# Sequence swaps in a minibinder against an Imm33-like domain

The target is an Imm33-like domain-containing protein from Flavobacteriales.

Target sequence: MENQESGVLKRYIELQKLTCKKYNSDFTPIDEKFFIGISSNLELEPLNGLRHPKHGKMDGWYIWSGEWSDEDDFFKPLCLEHLIELKPEITKYLGLDIGFRFLTDKNGYEDVWFDENITELK

Starting binder: QKSIYKFFKENPDILKKTLKKAIQKGIIKNVTEEELEELFKSGKPYSEANGILRHAGKITIRKEDLEKLYKELQ

Computed backbone of the complex, before any changes:
């Protein structure tokens, strides 16, 4: 049974595919039932993301702003729909394959790269 | 464990010197010292996670290499 969430993501899928083509990534769509890890504050600069393999109920995307932290509770789970509401400007990156990272800011800077070191779970 | 990202964000001249040494030692091979100067003038952001520092879309260096080179400059 298809639902309206599929239709909402449809608006972004073309942008995601274009981003994947631009950066030579396979298109790996998010399953909307999985969670994304986010830092408590997404209003700092710059915005970062990286994609690990799927694990449990987590898709593998982790998104933060400003300084990275390795504290155990730095990331909290968030549903995709809520992330799109909070930060629609990064939705285009979310189809990038496992191992991809992005860095962007409010001035339009964009850096996307592949990091082989994050393609396996630890 | 120190936040090397925060230290270098607050001390960009020190980061530049450290990266210049990384170029001289062949740890960074895709950027010349002249290009490094241009990248620093650009003011582009840094990213640090999983032991990797990424700068200006061109520089990637392991955190441990960066720390070792910084200590050698002291």
């Amino acid at each position: 049974m298809e639902n309206q969430e599929s239709g909402v993501l449809k608006r972004y899928i073309e942008l995601q595919k274009l981003t994947c083509k631009k950066y030579n990534s396979d298109f790996t769509p998010i399953d909307e039932k999985f969670f994304i890890g986010i830092s408590s504050n997404l209003e700092l600069e710059p915005l970062n993301g990286l994609r690990h393999p799927k694990h449990g109920k987590m898709d593998g995307w982790y998104i933060w702003s400003g300084e990275w932290s390795d504290e155990d509770d730095f990331f909290k789970p968030l549903c995709l729909e809520h992330l799109i509401e909070l930060k629609p400007e990064i939705t285009k990156y979310l189809g990038l394959d496992i191992g991809f990272r992005f860095l962007t800011d409010k001035n339009g800077y964009e850096d996307v790269w592949f990091d082989e070191n994050i393609t396996e779970l630890k | 464990q120190k936040s090397i990202y925060k230290f270098f964000k607050e001390n960009p001249d020190i980061l530049k010197k450290t990266l210049k040494k990384a170029i001289q030692k062949g740890i960074i091979k895709n950027v010349t010292e002249e290009e490094l100067e241009e990248l620093f003038k650009s003011g582009k952001p840094y990213s640090e996670a999983n032991g990797i520092l990424r700068h200006a879309g061109k520089i990637t260096i392991r955190k441990e290499d960066l720390e070792k080179l910084y200590k050698e400059l002291q």

All structures and outcomes here are computed predictions, and none comes from an experiment.

## Round 1: Gly57Thr

The swap Gly57Thr, in a binder loop, is predicted to destabilize the complex relative to the starting design, which remains the template, meaning the best design so far. Threonine restricts a backbone more than glycine does, but neither version docks reliably, so contacts cannot explain the result.

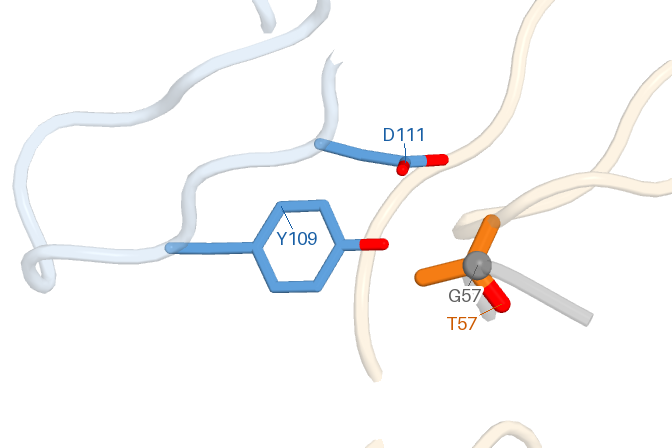
Gly57Thr, with the old residue in gray, the new side chain in orange, and target Tyr109 and Asp111 in blue. The close-ups each come from a single predicted structure, whose polar contacts are dashed; some don't hold up in repeat predictions, and the text doesn't count them.

## Round 2: Ser47Leu

Ser47Leu, in the binder's first strand, is predicted to be damaging and is dropped. A small hydroxyl group gives way to a larger hydrophobic one, but with the binder's placement uncertain, the cause stays open.

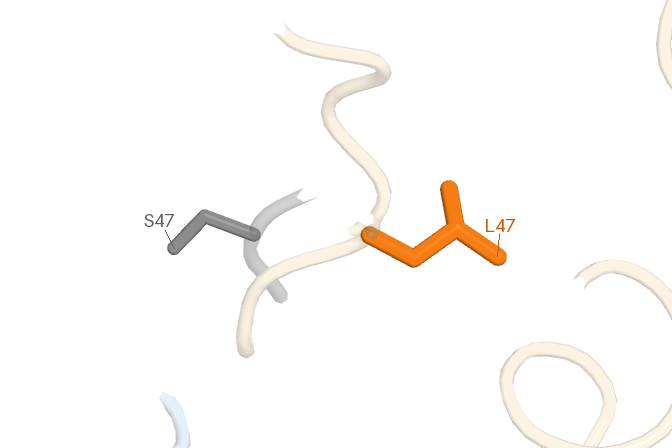
Ser47Leu, with the old binder superposed on the new pose and no target residue near enough to draw.

## Round 3: Arg54Ala

In the second strand, Arg54Ala is predicted to destabilize the complex. Alanine removes a long, positively charged side chain, although neither model is dependable enough to name a lost partner. The template keeps arginine.

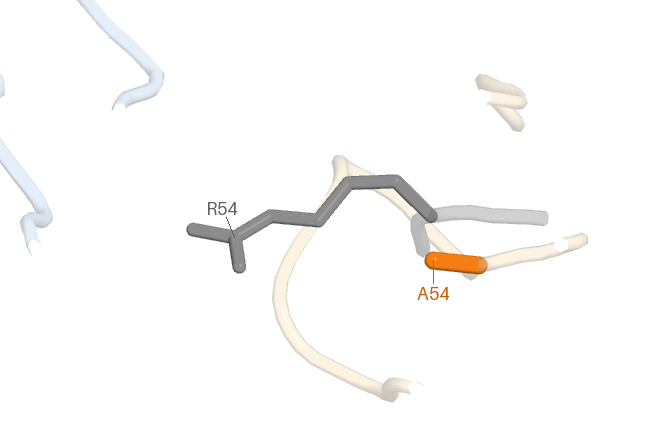
Arg54Ala, with the old binder overlaid on the new pose and no target residue in range.

## Round 4: Lys44Glu

The loop swap Lys44Glu is predicted to be damaging, so lysine stays. Reversing a positive charge may suit this acid-rich target poorly, but there is no settled binding mode against which to check that inference.

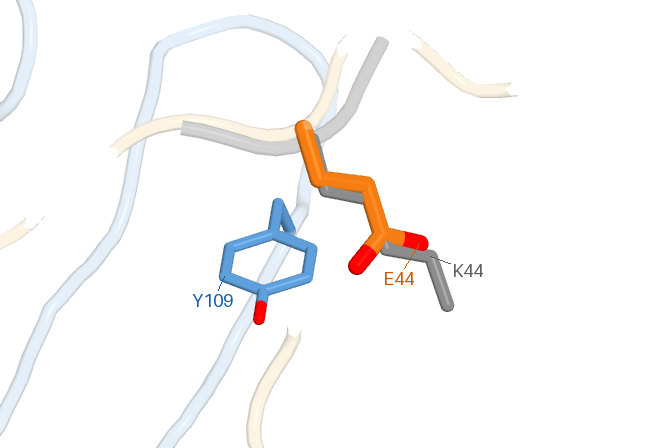
Lys44Glu, shown with target Tyr109.

## Round 5: Lys9Met and Lys44Glu

Pairing Lys9Met in the first helix with Lys44Glu is predicted to destabilize the complex. The pair makes the binder less positive, and its placement remains unresolved. Methionine does not rescue the charge reversal, and the starting design is still the template.

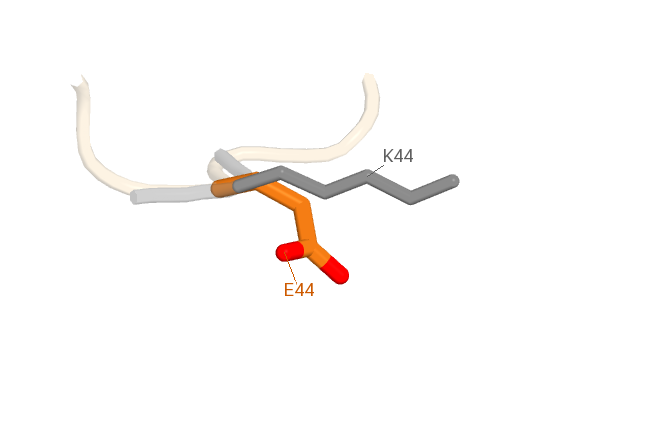
Lys44Glu, with the old binder superposed on the new pose and no target residue close enough to show.

## Round 6: Ile52Thr

Ile52Thr, in the second strand, is predicted to stabilize the complex. The binder now takes a defined position, with its Thr52 hydrogen bonding to target Arg101. Threonine keeps the branched shape that suits a strand and adds a hydroxyl that can accept a hydrogen bond from arginine, which plausibly helps locate the binder. This design becomes the template.

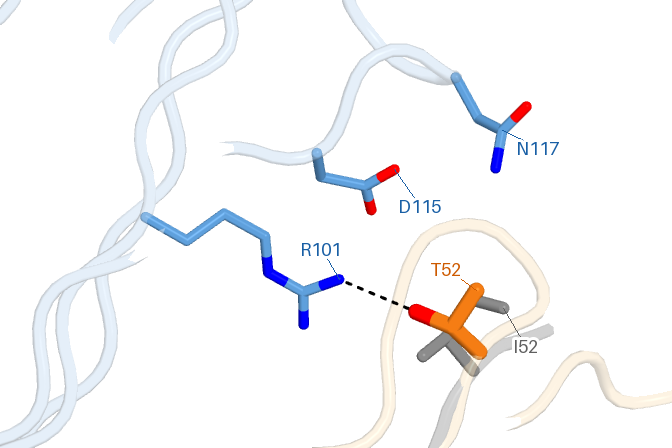
Ile52Thr, shown with target Arg101, Asp115 and Asn117.

## Round 7: Phe40Ile, Tyr46Phe, Leu53Phe and Ala56Gly

Together, Phe40Ile, Tyr46Phe, Leu53Phe and Ala56Gly are predicted to be highly advantageous, and all are carried forward. Binder positions 40, in the third helix, and 53, in the second strand, have no persistent target contact before or after. In the loops, position 46 still grazes target Pro46 and Leu103, and position 56 still grazes target Tyr109.

Elsewhere, binder Ser3 gains a hydrogen bond to target Glu67, while binder Ser47 loses its hydrogen bond to target Arg101 and its packing against target Trp113. These changes do not readily explain so large a gain. The binder's own fold may adjust, but no single swap can be credited.

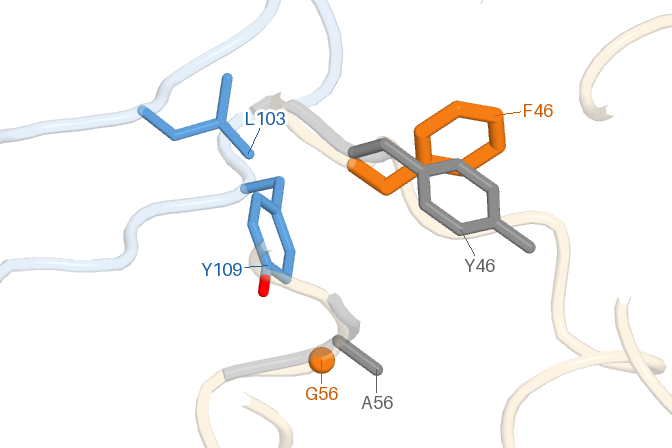
Tyr46Phe and Ala56Gly, shown with target Leu103 and Tyr109.

## Round 8: Pro45Ser and Arg54Glu

Pro45Ser with Arg54Glu is predicted to destabilize the complex severely. In the template, the binder's loop residue Pro45 rests against target Pro46, Leu103, Asp105 and Tyr109. Binder Arg54 forms a salt bridge with target Asp111 and lies against target Trp113.

The variant has no reliable placement and is discarded. Serine lacks proline's rigid, nonpolar ring, and glutamate would face a like charge, so either swap could be responsible.

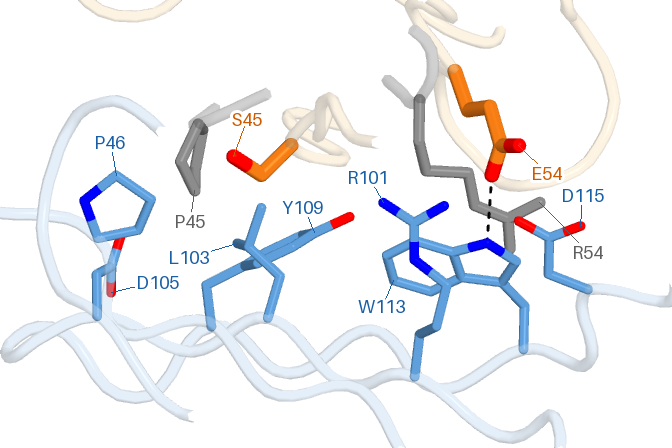
Pro45Ser and Arg54Glu, with target residues including Pro46, Leu103, Tyr109 and Trp113.

## Round 9: Asn50Lys and Arg54Trp

The combination of Asn50Lys and Arg54Trp is predicted to be very damaging. In the template, the binder's loop residue Asn50 lightly touches a target patch that includes Leu50, Trp68, Arg101 and Asp115. Lysine may be too long for that spot, and tryptophan cannot replace the salt bridge from binder Arg54 to target Asp111. Docking becomes uncertain, and neither swap is kept.

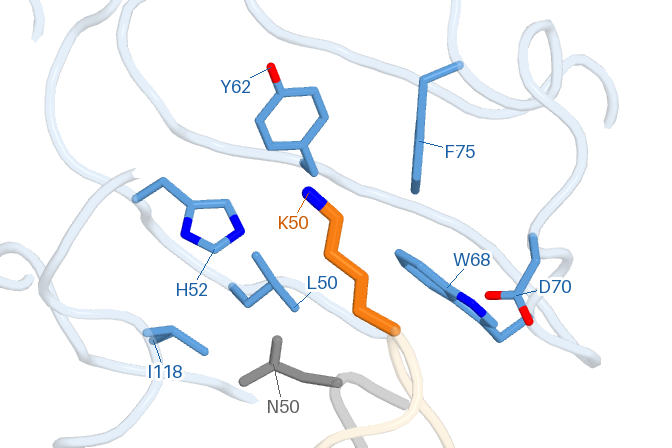
Asn50Lys, with target residues including Leu50, His52, Trp68 and Ile118.

## Round 10: Ser3Ala, Lys6Leu, Phe46Met and Ala49Asn

Introducing Ser3Ala, Lys6Leu, Phe46Met and Ala49Asn is predicted to destabilize the complex greatly, so the template stands. Binder Ala49, in the first strand, sits against target Trp64 and Trp68 and makes a backbone hydrogen bond to target Arg101. A larger, polar asparagine may fit that aromatic surface badly.

Ser3Ala also removes the hydroxyl that bonds to target Glu67, whereas binder Lys6 and Phe46 have only glancing contacts to lose. The variant has no settled binding mode, and the blame cannot be divided.

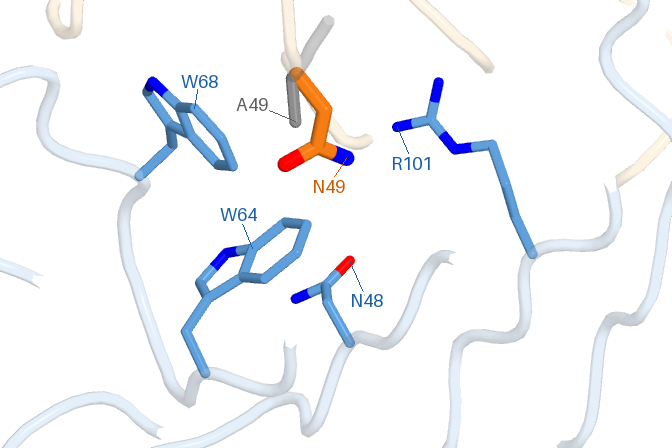
Ala49Asn, shown with target Asn48, Trp64, Trp68 and Arg101.

## Round 11: Lys2Val, Tyr5Leu, Glu48Ala and Gly57Gln

The set Lys2Val, Tyr5Leu, Glu48Ala and Gly57Gln is predicted to be highly damaging and is dropped. Binder Tyr5, in the first helix, packs against target Glu67, which leucine hardly reaches. Binder position 2 still has no lasting contact, and position 48 still brushes target Trp68.

Binder Gln57 keeps glycine's backbone hydrogen bond to target Tyr109, adds a hydrogen bond to the backbone of target Glu110, and packs against target Asp111. Added contacts thus do not guarantee a better design. Losing the tyrosine packing or glycine's flexibility may outweigh them.

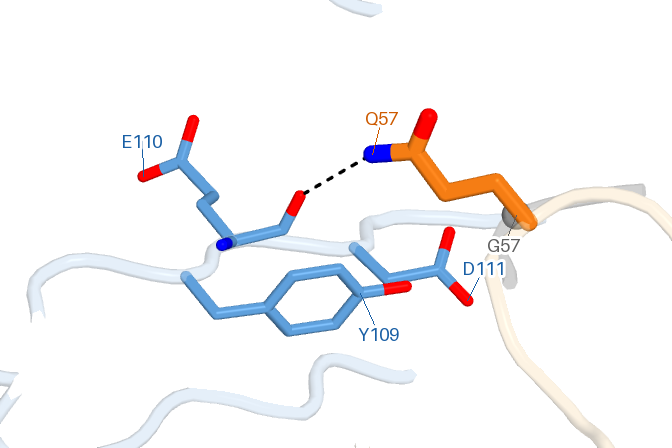
Gly57Gln, shown with target Tyr109, Glu110 and Asp111.

## Round 12: Phe7Ile

Phe7Ile, in the first helix, is predicted to be advantageous and joins the template. Neither side chain touches the target consistently, so the effect is probably indirect, perhaps through a shift in helix packing. Binder Tyr5 gains contact with target Gly66, and binder Ser47 recovers its hydrogen bond to target Arg101. Binder Glu48 also ends up near target Glu67, a potentially repulsive pairing.

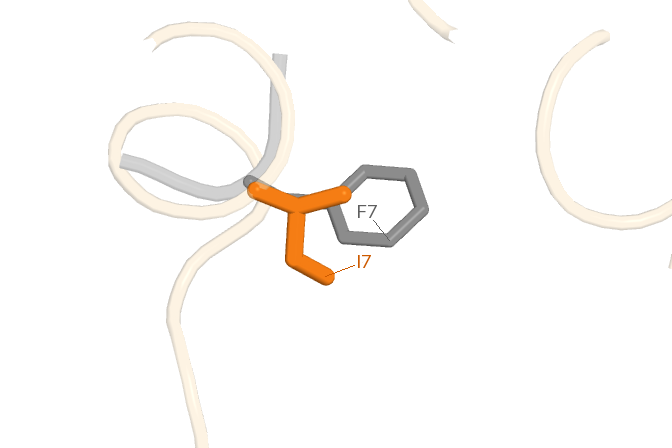
Phe7Ile, with no target residue near enough to draw.

## Round 13: Arg54Asp

On its own, Arg54Asp is predicted to destabilize the complex sharply. Arginine pairs with target Asp111 and lies against target Trp113, whereas the aspartate variant has no dependable placement. A short acidic side chain probably both repels the target's aspartate and covers less of its tryptophan. This swap isolates the importance of binder Arg54, which is retained.

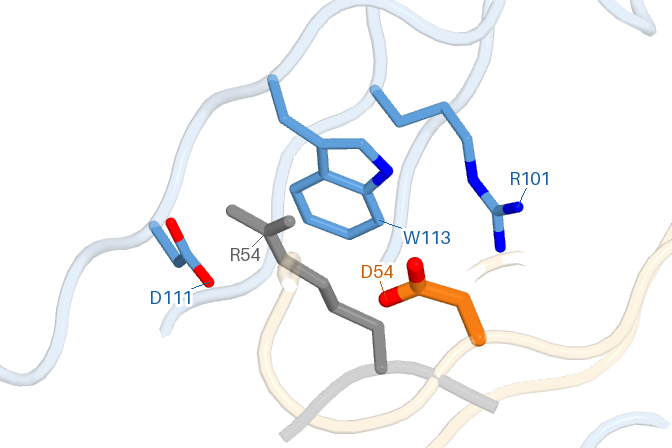
Arg54Asp, shown with target Arg101, Asp111 and Trp113.

## Round 14: Gly56Glu

Gly56Glu is predicted to be severely damaging, and the template keeps glycine. Binder Gly56 only skims target Tyr109, too slight a contact to explain why the variant no longer docks reliably. The loop may need a small, uncharged residue here, which would fit the defined placement seen with alanine in round 6.

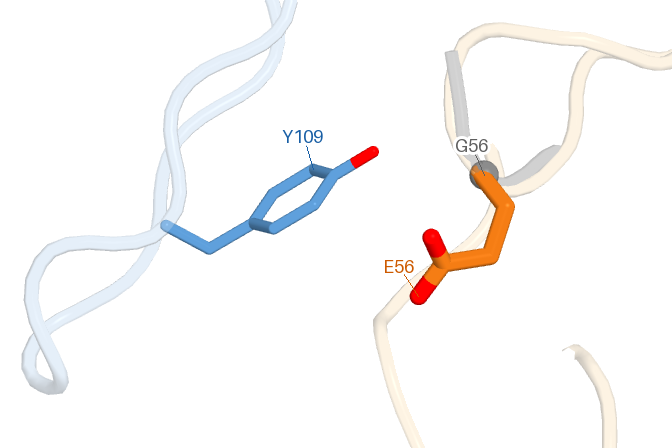
Gly56Glu, shown with target Tyr109.

## Round 15: Lys44Trp, Pro45Ile, Phe46Trp and Ala49Trp

Combining Lys44Trp, Pro45Ile, Phe46Trp and Ala49Trp is predicted to destabilize the complex strongly, and none is kept. Binder position 44 loses its packing against target Tyr109. Binder Ile45 keeps proline's partners and adds target Asp105, while binder Trp46 makes only light contact.

Binder Trp49 spreads across target Leu50, Trp64, Trp68, Arg101 and Ile118 but loses the backbone hydrogen bond to that arginine. Hydrogen bonds from binder Ser47 and Thr52 to target Arg101, and from binder Asn50 to target Asp115, also disappear. The added bulk may push the binder's strands out of position.

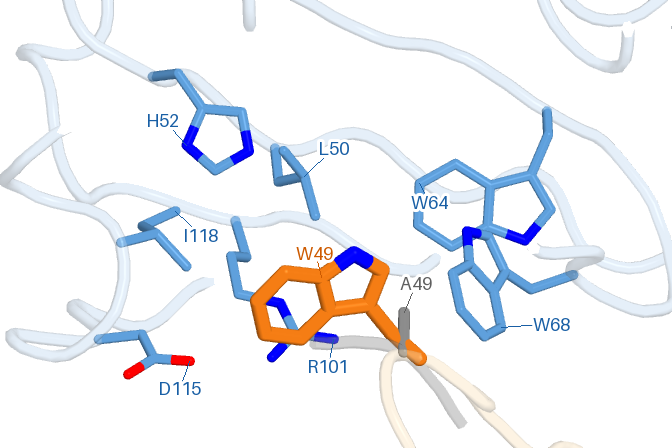
Ala49Trp, with target residues including Leu50, Trp64, Trp68, Arg101 and Ile118.

## Round 16: Lys21Leu and Glu48Leu

Lys21Leu with Glu48Leu is predicted to stabilize the complex, and both are kept. Binder position 21, in the second helix, has no persistent target contact in either form. In the first strand, binder Leu48 brushes target Trp68 and removes the negative charge near target Glu67. Relief of repulsion is plausible but unproven, since the swaps come together and Glu48Ala was part of a damaging set on an earlier template.

Binder Asn50 now packs against target Leu50 and Trp68 but loses its hydrogen bond to target Asp115. Binder Ser47 and Thr52 lose theirs to target Arg101, so these bonds appear dispensable here.

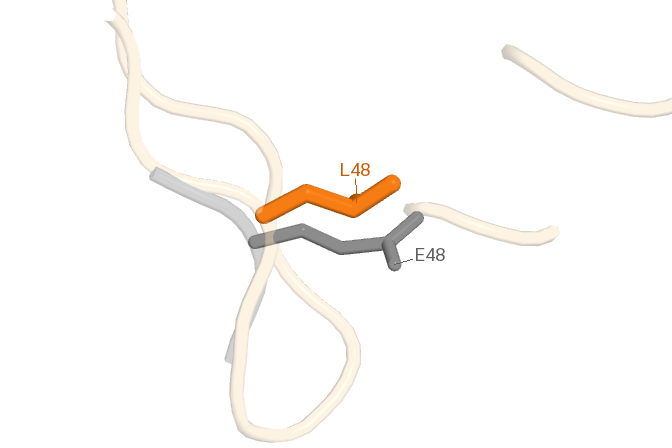
Glu48Leu, with no target residue close enough to show.

## The resulting design and what the target favors

The best design overall comes from round 16 and carries Phe7Ile, Lys21Leu, Phe40Ile, Tyr46Phe, Glu48Leu, Ile52Thr, Leu53Phe and Ala56Gly. Together these swaps are predicted to stabilize the complex greatly relative to the start, and the interface is modelled with confidence.

Final binder: QKSIYKIFKENPDILKKTLKLAIQKGIIKNVTEEELEELIKSGKPFSLANGTFRHGGKITIRKEDLEKLYKELQ

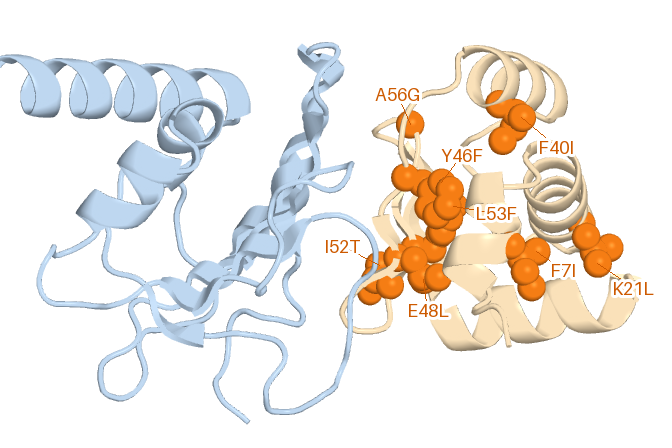
The whole final complex, with the target in pale blue, the binder in pale orange and side chains that differ from the start as orange spheres.

The predictions most clearly favor a long, positive arginine at binder position 54, paired with target Asp111 and lying against target Trp113. Every variant that replaces it fares worse. With less certainty, because the evidence comes from combined swaps, they favor a small alanine at binder position 49 against target Trp64 and Trp68, a compact asparagine at 50 against target Leu50 and Trp68, and a rigid proline at 45 against target Pro46, Leu103, Asp105 and Tyr109.

Around these, binder Lys44 rests on target Tyr109, and the small, polar binder Ser47 bonds to target Asn48 and packs against target Leu103. Near the binder's N terminus, Ser3 hydrogen bonds to target Glu67, the aromatic Tyr5 covers target Gly66 and Glu67, and Lys9 bonds to the backbone of target Glu45.

The predictions also favor glycine at binder positions 56 and 57, and threonine over isoleucine at 52, although its hydrogen bond does not persist. They disfavor acidic residues at binder positions 44, 54, 56 and possibly 48, as well as loading positions 44 to 49 with bulky side chains, even when that bulk reaches more of the target.